# Binding a mixed acidic and aromatic surface on a halobacterial toxin-like protein

How does a binder grip a surface where carboxylates lie beside aromatic rings? Nonpolar side chains favor burial, while charged groups resist leaving water unless they find a partner. Our target, a toxin-like protein from Halobacteria, presents both across a patch of strands, loops and helices.

Target sequence: MAGSDDWDWAFSDPAKREYERLQRHEQERIVSKLDEIVTDQWREPTDYLEPLTGVPHSKLRIGAFRLGCEADHDDRLLWVYTIEKRSGAYKPGDD

Starting design, a 93-residue helical minibinder: SEEEAARALRERLLRRVASLVERKRARARRRGESERLVENLRELGRVASEALRRGETQDELRMAWTYFYNGLRAALAGDMGEFEVFMGELRAS

The two are predicted to dock like this:
Amino acid sequence: MAGSDDWDWAFSDPAKREYERLQRHEQERIVSKLDEIVTDQWREPTDYLEPLTGVPHSKLRIGAFRLGCEADHDDRLLWVYTIEKRSGAYKPGDD
Amino acid sequence: SEEEAARALRERLLRRVASLVERKRARARRRGESERLVENLRELGRVASEALRRGETQDELRMAWTYFYNGLRAALAGDMGEFEVFMGELRAS
């Protein structure tokens, strides 16, 4: 049976600006994963999220990125309000 | 195919725009919000739907959708400066 209440996602304006600064392959990876999450017939978007203690939002890990997200159940929408690239390399000799 | 995926996405997003706009307008009327808000929501839906019909690629459709939802949130929050920015983005799409 096809899901009758599909989810969607949208970037906040600040997150969209962060997204636009990324390389094309990074953008495609993020969009592909978001699309996968909101079309999953067996898992809800919250199943992919790591809740943060004391705040009404969660994070979603996509490769080297962490996306700050909030699931809006009324609109059935995964709201992406930040995109952060994880610190990739420890800098030797940080002094 | 990309063309089939874009067509399916357009149809889904058009339905979501219509559904969200109608729900938010109905709520605004029940709560006694201004008629200006109700009309702004209707106009946002119209402009967003026109942008979605113009879009050719999934990227373009997702962009129009993003502007729509950001405009929707701005209107509901009473941030008319932000609302007009996103209306402009949709019109230029």

All structures and outcomes here are computed predictions, and none comes from an experiment. Each mutant is made from the best design so far and compared with it, and its mutations carry forward only if it ranks higher. Residues belong to the binder unless identified as the target's.

## 1. Arg73→Pro

Arg73, in helix 3, lies against the target's Trp79. It is Arg73→Pro that is being evaluated, and the result is predicted to be a far looser binder than the starting design. No reliable bound arrangement emerges. Proline lacks a backbone NH, so it probably disturbs the helix as well as removing the contact.

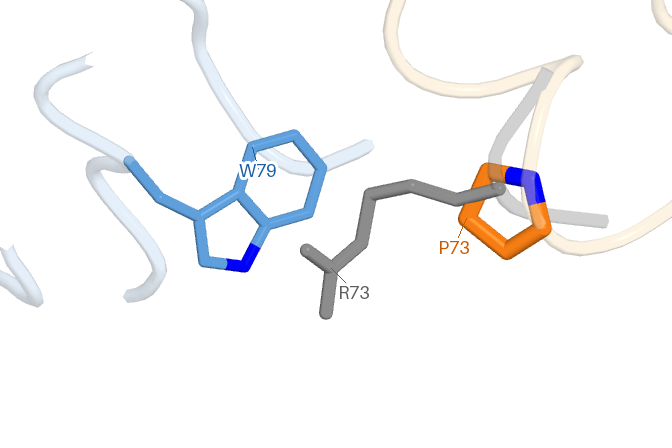
Arg73→Pro overlaid on the earlier design's pose near target Trp79, with the old side chain gray, the new one orange and target residues blue. In every panel, a dashed line is a polar contact in that particular model; the text follows the consensus of the predictions, so the two can differ.

## 2. Arg62→Tyr

Arg62, in helix 3, forms salt bridges with target Asp8 and Asp35 and rests on target Trp9. For the Arg62→Tyr mutant, predicted affinity holds steady. Tyrosine meets the target's Trp9 and Val31 and hydrogen-bonds to its Asp35, which may compensate for the lost charge pairing.

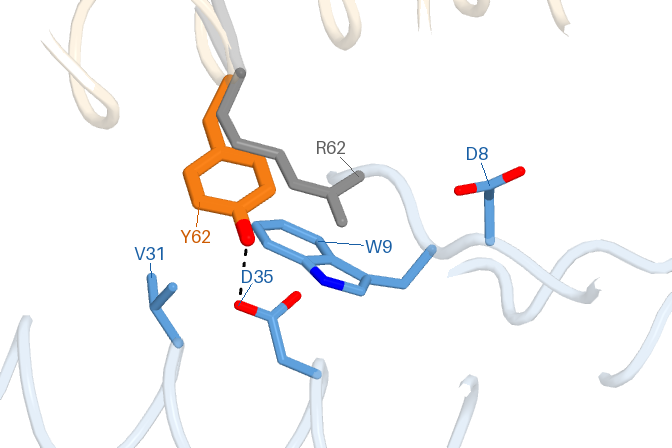
Arg62→Tyr with target Asp8, Trp9, Val31 and Asp35.

## 3. Ala5→Glu and Arg62→Tyr

The same replacement of the salt-bridging Arg62 now accompanies Ala5→Glu, at a helix 1 position with no lasting target contact. This mutant's predicted affinity is lower than that of the best design so far. Tyr62 makes the contacts just described, and Glu5 does not engage the target. Since tyrosine alone is neutral, suspicion falls on glutamate, though the contacts do not explain why.

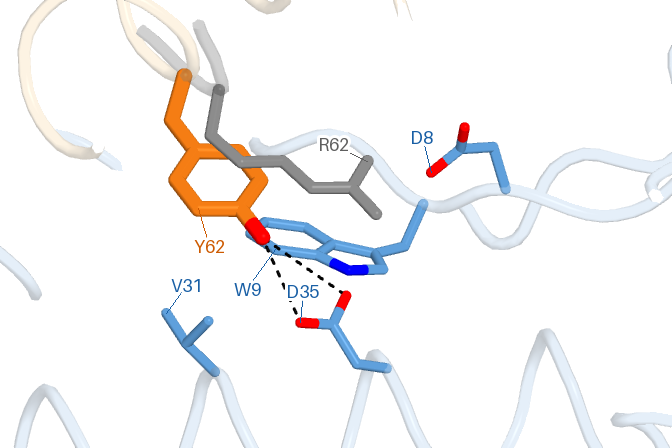
Arg62→Tyr in the double mutant, with target Asp8, Trp9, Val31 and Asp35.

## 4. Asp79→Arg

Asp79 sits in a loop and has no regular partner on the target. For Asp79→Arg, predicted binding is stronger, and the mutation carries forward. Arg79 has no partner either, but Arg16 now leans on target Asp8, and Thr66 on target Lys16. Exchanging a negative charge for a positive one may improve long-range attraction to this acidic site.

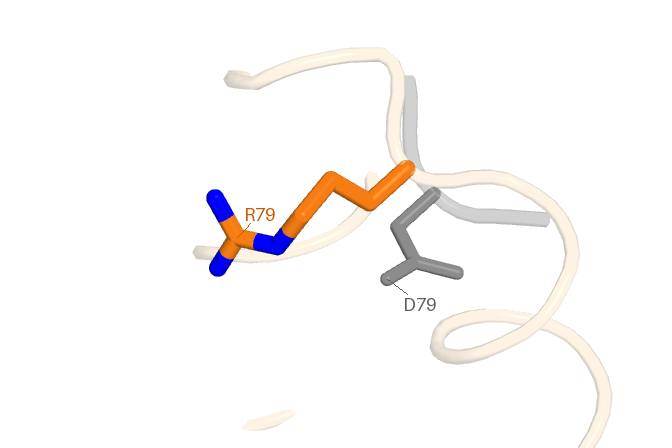
Asp79→Arg, with no target residue near enough to draw.

## 5. Tyr69→Arg

Tyr69, in helix 3, nestles among target Ala10, Asp75, Leu77 and Trp79, hydrogen-bonding to the aspartate. Here Tyr69→Arg is evaluated, and the resulting binder is predicted to hold far more loosely than the best design so far. Arginine reaches the same residues and forms a salt bridge with target Asp75. However, Leu20 loses that aspartate, and Trp65 loses target Leu77. A flat ring probably suits this partly nonpolar patch better than a flexible, charged chain.

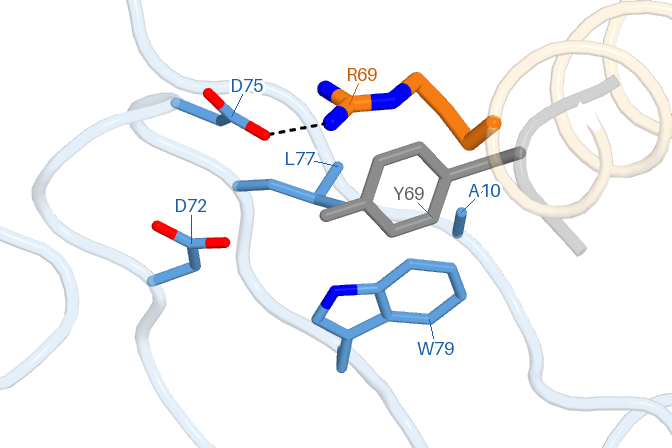
Tyr69→Arg with target Ala10, Asp72, Asp75, Leu77 and Trp79.

## 6. Arg62→Lys

Arg62 pairs with the target's Asp8 and Asp35 while lying against its Trp9. For the Arg62→Lys mutant, predicted affinity declines sharply. Lysine makes neither salt bridge and only grazes target Trp9 and Val31. In this particular design, the shorter side chain apparently fails to settle into the site despite having the same charge.

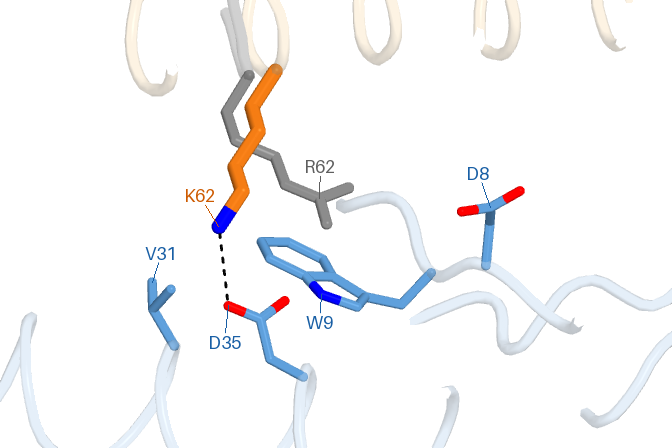
Arg62→Lys with target Asp8, Trp9, Val31 and Asp35.

## 7. Arg16→Ala and Lys24→Arg

In helix 1, Arg16 hydrogen-bonds to the backbone of target Asp6 and pairs with target Asp8, while Lys24 pairs with target Asp75. The mutant with Arg16→Ala and Lys24→Arg has far lower predicted affinity than the best design so far. Its placement on the target is uncertain. Losing the polar contacts of Arg16 is a plausible cause, but neither mutation is tested alone.

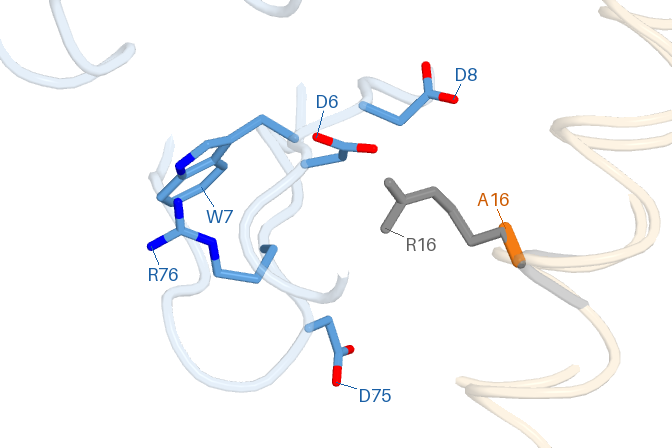
Arg16→Ala overlaid on the earlier pose, with target Asp6, Trp7, Asp8, Asp75 and Arg76.

## 8. Leu13→Phe

Leu13, in helix 1, just brushes target Asp8. For Leu13→Phe, computed binding is stronger, so Phe13 joins Arg79 in the best design so far. Phenylalanine touches the same aspartate just as lightly, leaving the gain unexplained by contacts. The larger side chain might help support the binder's own helices.

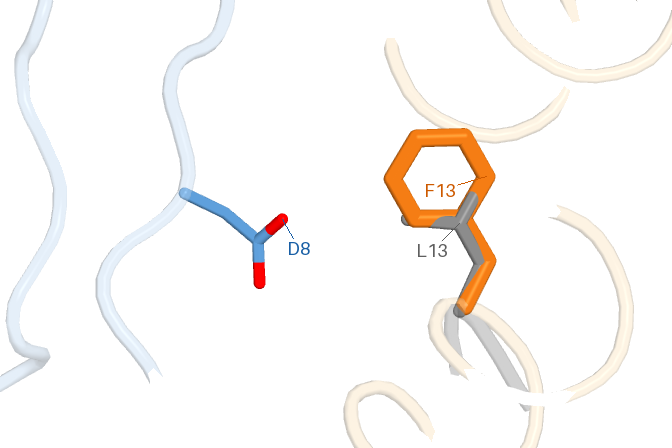
Leu13→Phe beside target Asp8.

## 9. Trp65→Met

Trp65, in helix 3, hydrogen-bonds to the backbone of target Trp9 and lies against target Leu77. It is Trp65→Met that is tested, and the mutant is predicted to bind about as tightly as the best design so far. Methionine gives up both contacts and only skims target Asp8. Arg12 and Arg16 lose salt bridges to that aspartate, but Arg62 gains one, and Arg23 and Lys24 pair with target Asp74. These exchanges may roughly cancel.

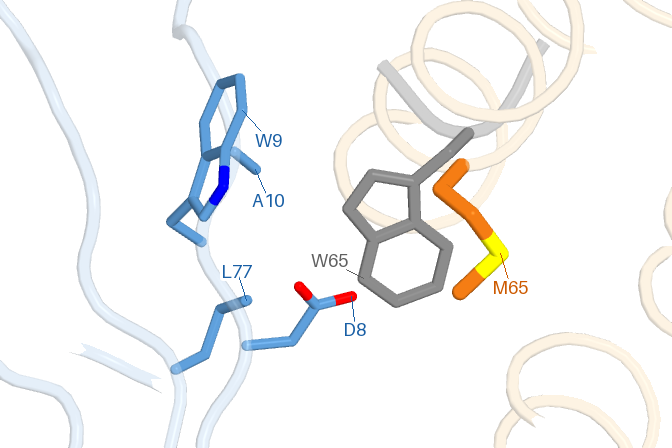
Trp65→Met with target Asp8, Trp9, Ala10 and Leu77.

## 10. Arg62→Lys and Tyr67→Met

In the current design, Arg62 touches the target's Trp9 and Val31 and pairs with its Asp35. Tyr67, also in helix 3, rests on target Lys16. For the mutant with Arg62→Lys and Tyr67→Met, predicted affinity declines. Lysine preserves arginine's contacts, Met67 scarcely reaches target Lys16, and Arg27 loses its salt bridge to target Asp74. The cost cannot be assigned to either mutation.

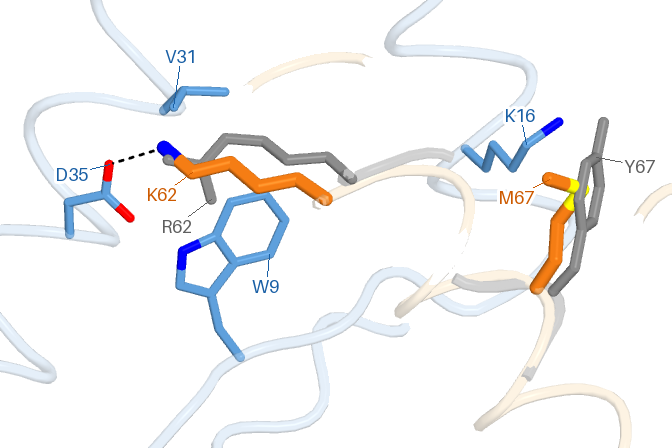
Arg62→Lys and Tyr67→Met with target Trp9, Lys16, Val31 and Asp35.

## 11. Tyr67→Ala

Tyr67→Ala removes the ring that rests on target Lys16. The mutant's modelled affinity is similar to that of the best design so far. Alanine makes no lasting contact, while Glu89 picks up a salt bridge to target Lys16 but also approaches the like-charged target Asp13. The ring appears dispensable, perhaps because its partner can be engaged another way.

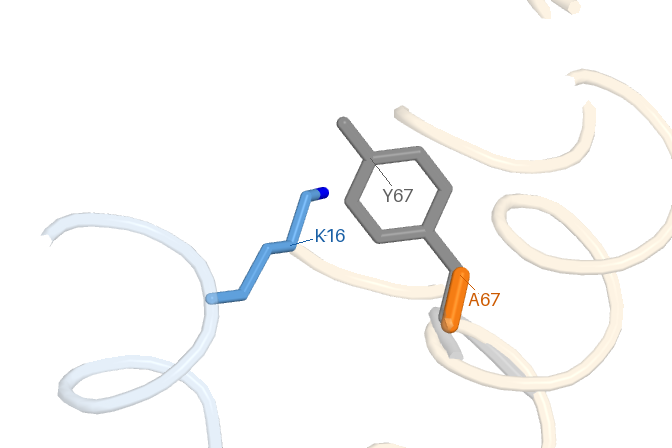
Tyr67→Ala beside target Lys16.

## 12. Trp65→Met and Thr66→Ile

In helix 3, Trp65 contacts the target's Trp9 backbone and Leu77, and Thr66 touches target Lys16. Trp65→Met and Thr66→Ile are evaluated together, and the result is a tighter predicted binder than the best design so far. Both carry forward.

Ile66 lies across target Trp9, Ala10 and Phe11, while Met65 only brushes target Asp8. Among several polar rearrangements, Arg62 gains a salt bridge to target Asp8 and a hydrogen bond to the target's Trp9 backbone. Because Trp65→Met alone is neutral in the same design, isoleucine likely supplies the gain, at least alongside Met65. Replacing threonine's hydroxyl with hydrocarbon plausibly suits this nonpolar stretch of strand.

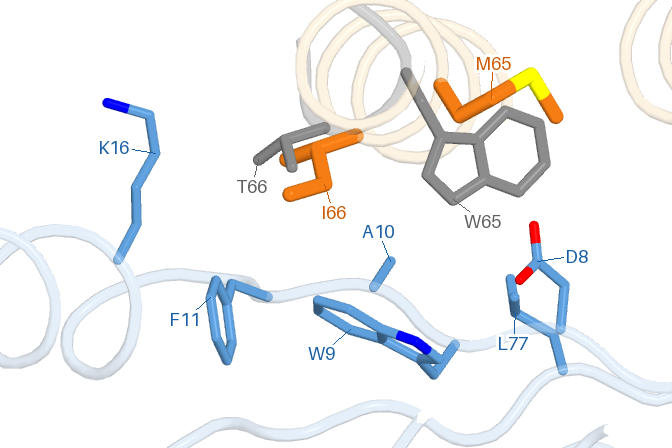
Thr66→Ile and Trp65→Met with target Asp8, Trp9, Ala10, Phe11, Lys16 and Leu77.

## 13. Phe13→His

Phe13, in helix 1, makes glancing contact with target Asp8. For the Phe13→His mutant, expected affinity holds steady. Histidine's contact is equally light, suggesting that a more polar ring serves about as well at this edge of the interface.

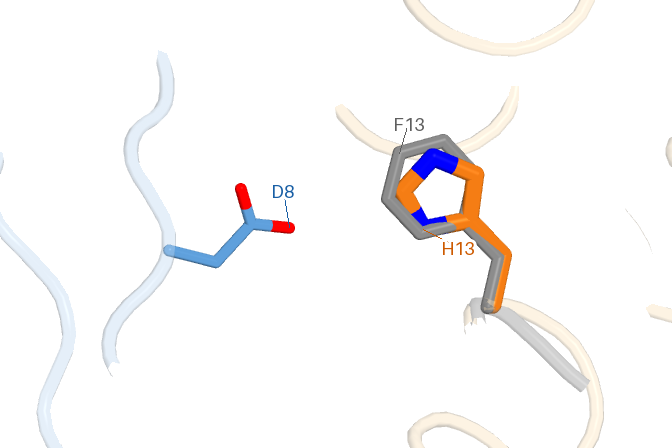
Phe13→His beside target Asp8.

## 14. Tyr69→Ser and Asn70→Ile

Tyr69 now hydrogen-bonds to target Asp8 and sits against target Ala10, Leu77 and Trp79. Its helix 3 neighbor Asn70 bonds to the target's Phe11 backbone and touches target Trp79. With Tyr69→Ser and Asn70→Ile, predicted affinity is far lower than for the best design so far. No dependable model of the complex results. Serine cannot fill a ring's space, and isoleucine's side chain cannot hydrogen-bond, so either change could be responsible.

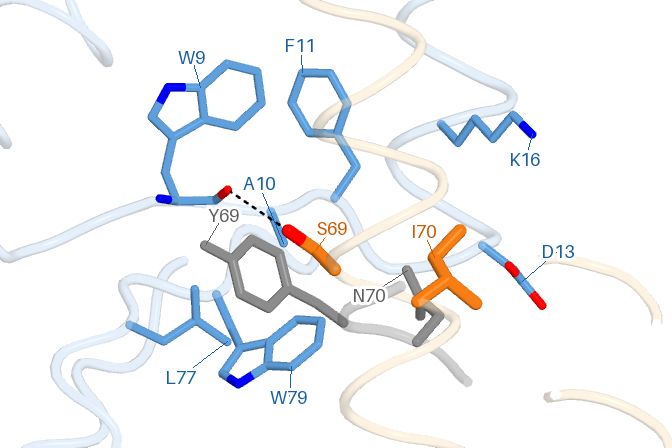
Tyr69→Ser and Asn70→Ile with target Trp9, Ala10, Phe11, Asp13, Lys16, Leu77 and Trp79.

## 15. Arg62→Lys

With Met65 and Ile66 nearby, Arg62 pairs with target Asp8 and Asp35, lies on target Trp9 and bonds to its backbone. For Arg62→Lys, predicted binding is steady. Lysine retains all of this except the bridge to target Asp35. Compare mutant 6, where the same mutation is very costly: the changed surroundings may now help seat the shorter side chain.

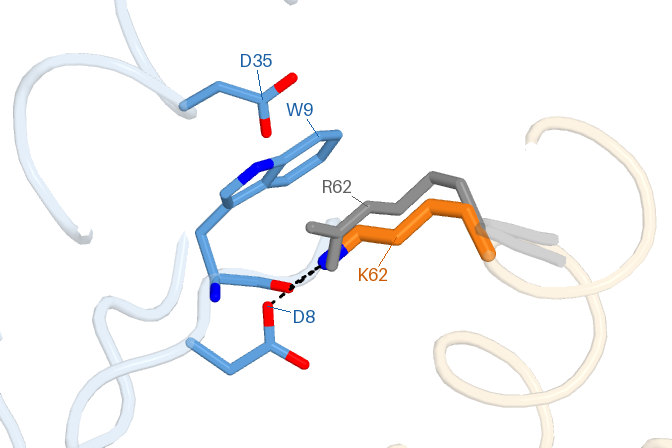
Arg62→Lys with target Asp8, Trp9 and Asp35.

## 16. Leu20→Ile

Leu20, in helix 1, leans on target Asp75. It is Leu20→Ile that is being evaluated, and the mutant is expected to bind about as tightly as the best design so far. Isoleucine keeps the contact, and Arg16 regains a salt bridge to target Asp8. The branching of this side chain seems to matter little.

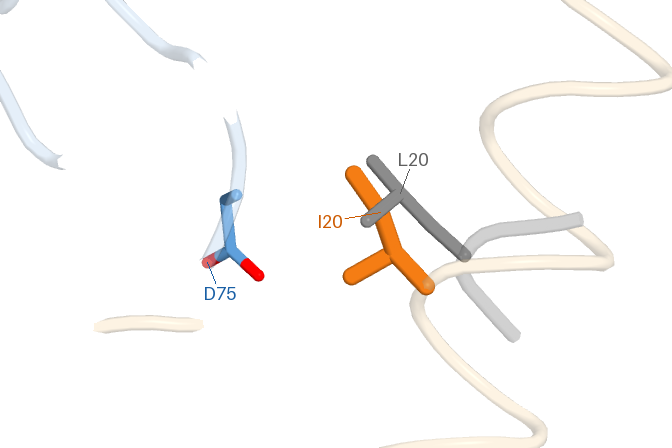
Leu20→Ile beside target Asp75.

## 17. Lys24→Asn and Arg62→Asn

Lys24 links helix 1 to target Asp74 and Asp75, and Arg62 links helix 3 to target Asp8, Trp9 and Asp35. For the mutant with Lys24→Asn and Arg62→Asn, predicted affinity declines steeply. The binder cannot be placed with confidence. Short, neutral amides cannot form salt bridges, which probably matters, although each mutation's share is unknown.

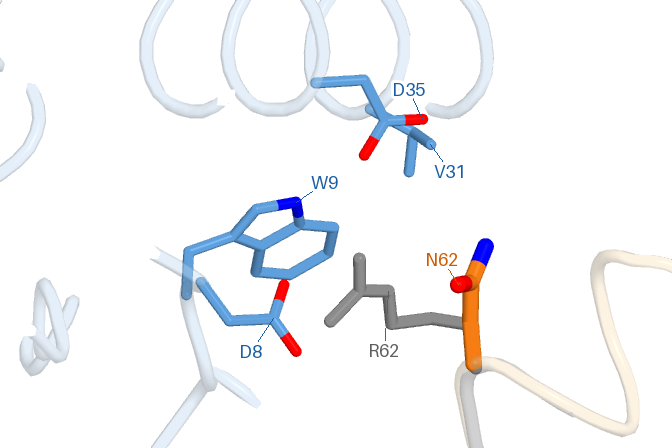
Arg62→Asn overlaid on the earlier pose, with target Asp8, Trp9, Val31 and Asp35.

## 18. Phe13→Val and Asp59→Trp

Phe13 grazes target Asp8, while Asp59, in helix 3, forms a salt bridge with target Arg24. The mutant with Phe13→Val and Asp59→Trp has far lower computed affinity than the best design so far. Val13 loses touch with the target, Trp59 lies against target Tyr19 and Val31, and Arg62 loses its bond to the target's Trp9 backbone. The missing salt bridge, the added bulk or valine's poor fit to helices could each contribute.

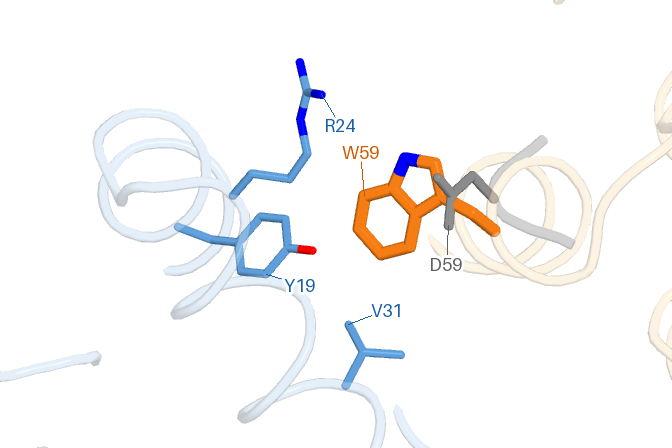
Asp59→Trp with target Tyr19, Arg24 and Val31.

## 19. Glu22→Arg

Glu22, in helix 1, has no persistent target contact. For Glu22→Arg, predicted binding is essentially unchanged. Arg22 finds no partner either, and Arg23 loses a hydrogen bond to the backbone of target Asp74. The charge reversal resembles Asp79→Arg, so any electrostatic benefit presumably depends on where the charge sits.

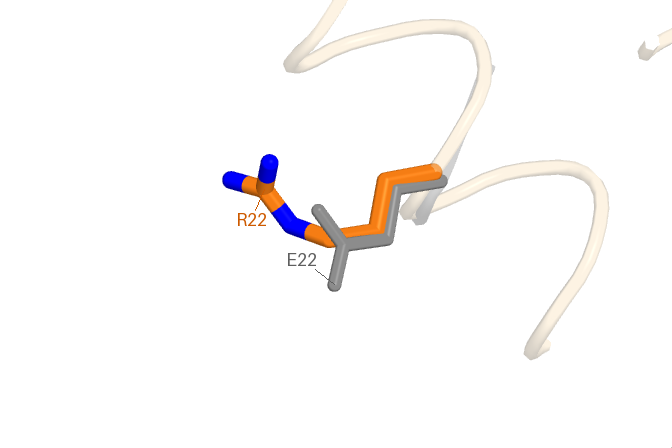
Glu22→Arg, with no target residue near enough to draw.

## What this target wants from a binder

The best design overall is mutant 12, which carries Leu13→Phe, Trp65→Met, Thr66→Ile and Asp79→Arg. Its interface is modelled with confidence, and it is predicted to bind far better than the starting design.

Final sequence: SEEEAARALRERFLRRVASLVERKRARARRRGESERLVENLRELGRVASEALRRGETQDELRMAMIYFYNGLRAALAGRMGEFEVFMGELRAS

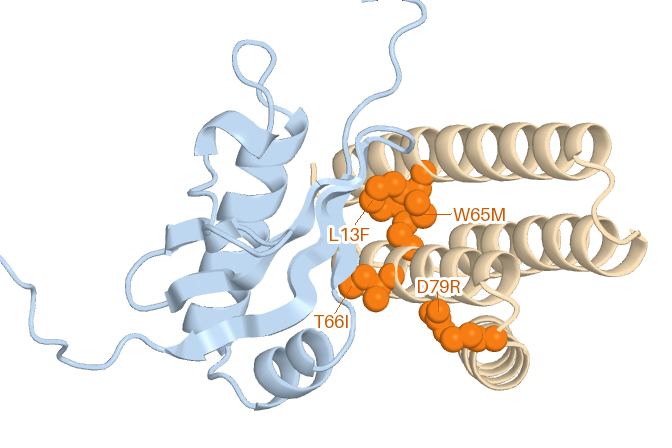
The final complex, with the target pale blue, the binder pale orange and side chains that differ from the start as orange spheres.

The predictions favor a helix 3 that covers the target's nonpolar strand residues, with isoleucine at position 66 and tyrosine at 69. Beside them, Asn70 bonds to the target's backbone and Arg73 rests on target Trp79. Position 62 suits a large side chain that can both pack and hydrogen-bond. Arginine serves throughout, tyrosine matches it in the starting design, and lysine does so only in the final one.

Around this core, the favored model pairs opposite charges. Arg23, Lys24 and Arg27 face the target's Asp74–Asp75 loop, and Asp59 meets target Arg24, while Arg16 bonds to the target's backbone. The predictions also favor a ring at position 13 and arginine at 79, although direct contacts explain neither. Positions 20, 22, 65 and 67 tolerate the single mutations tried.

The predictions argue against proline at 73, arginine at 69 and probably glutamate at 5. Double mutants also counsel caution about removing the polar partners at 16, 24, 59 and 70, though their individual costs remain unresolved.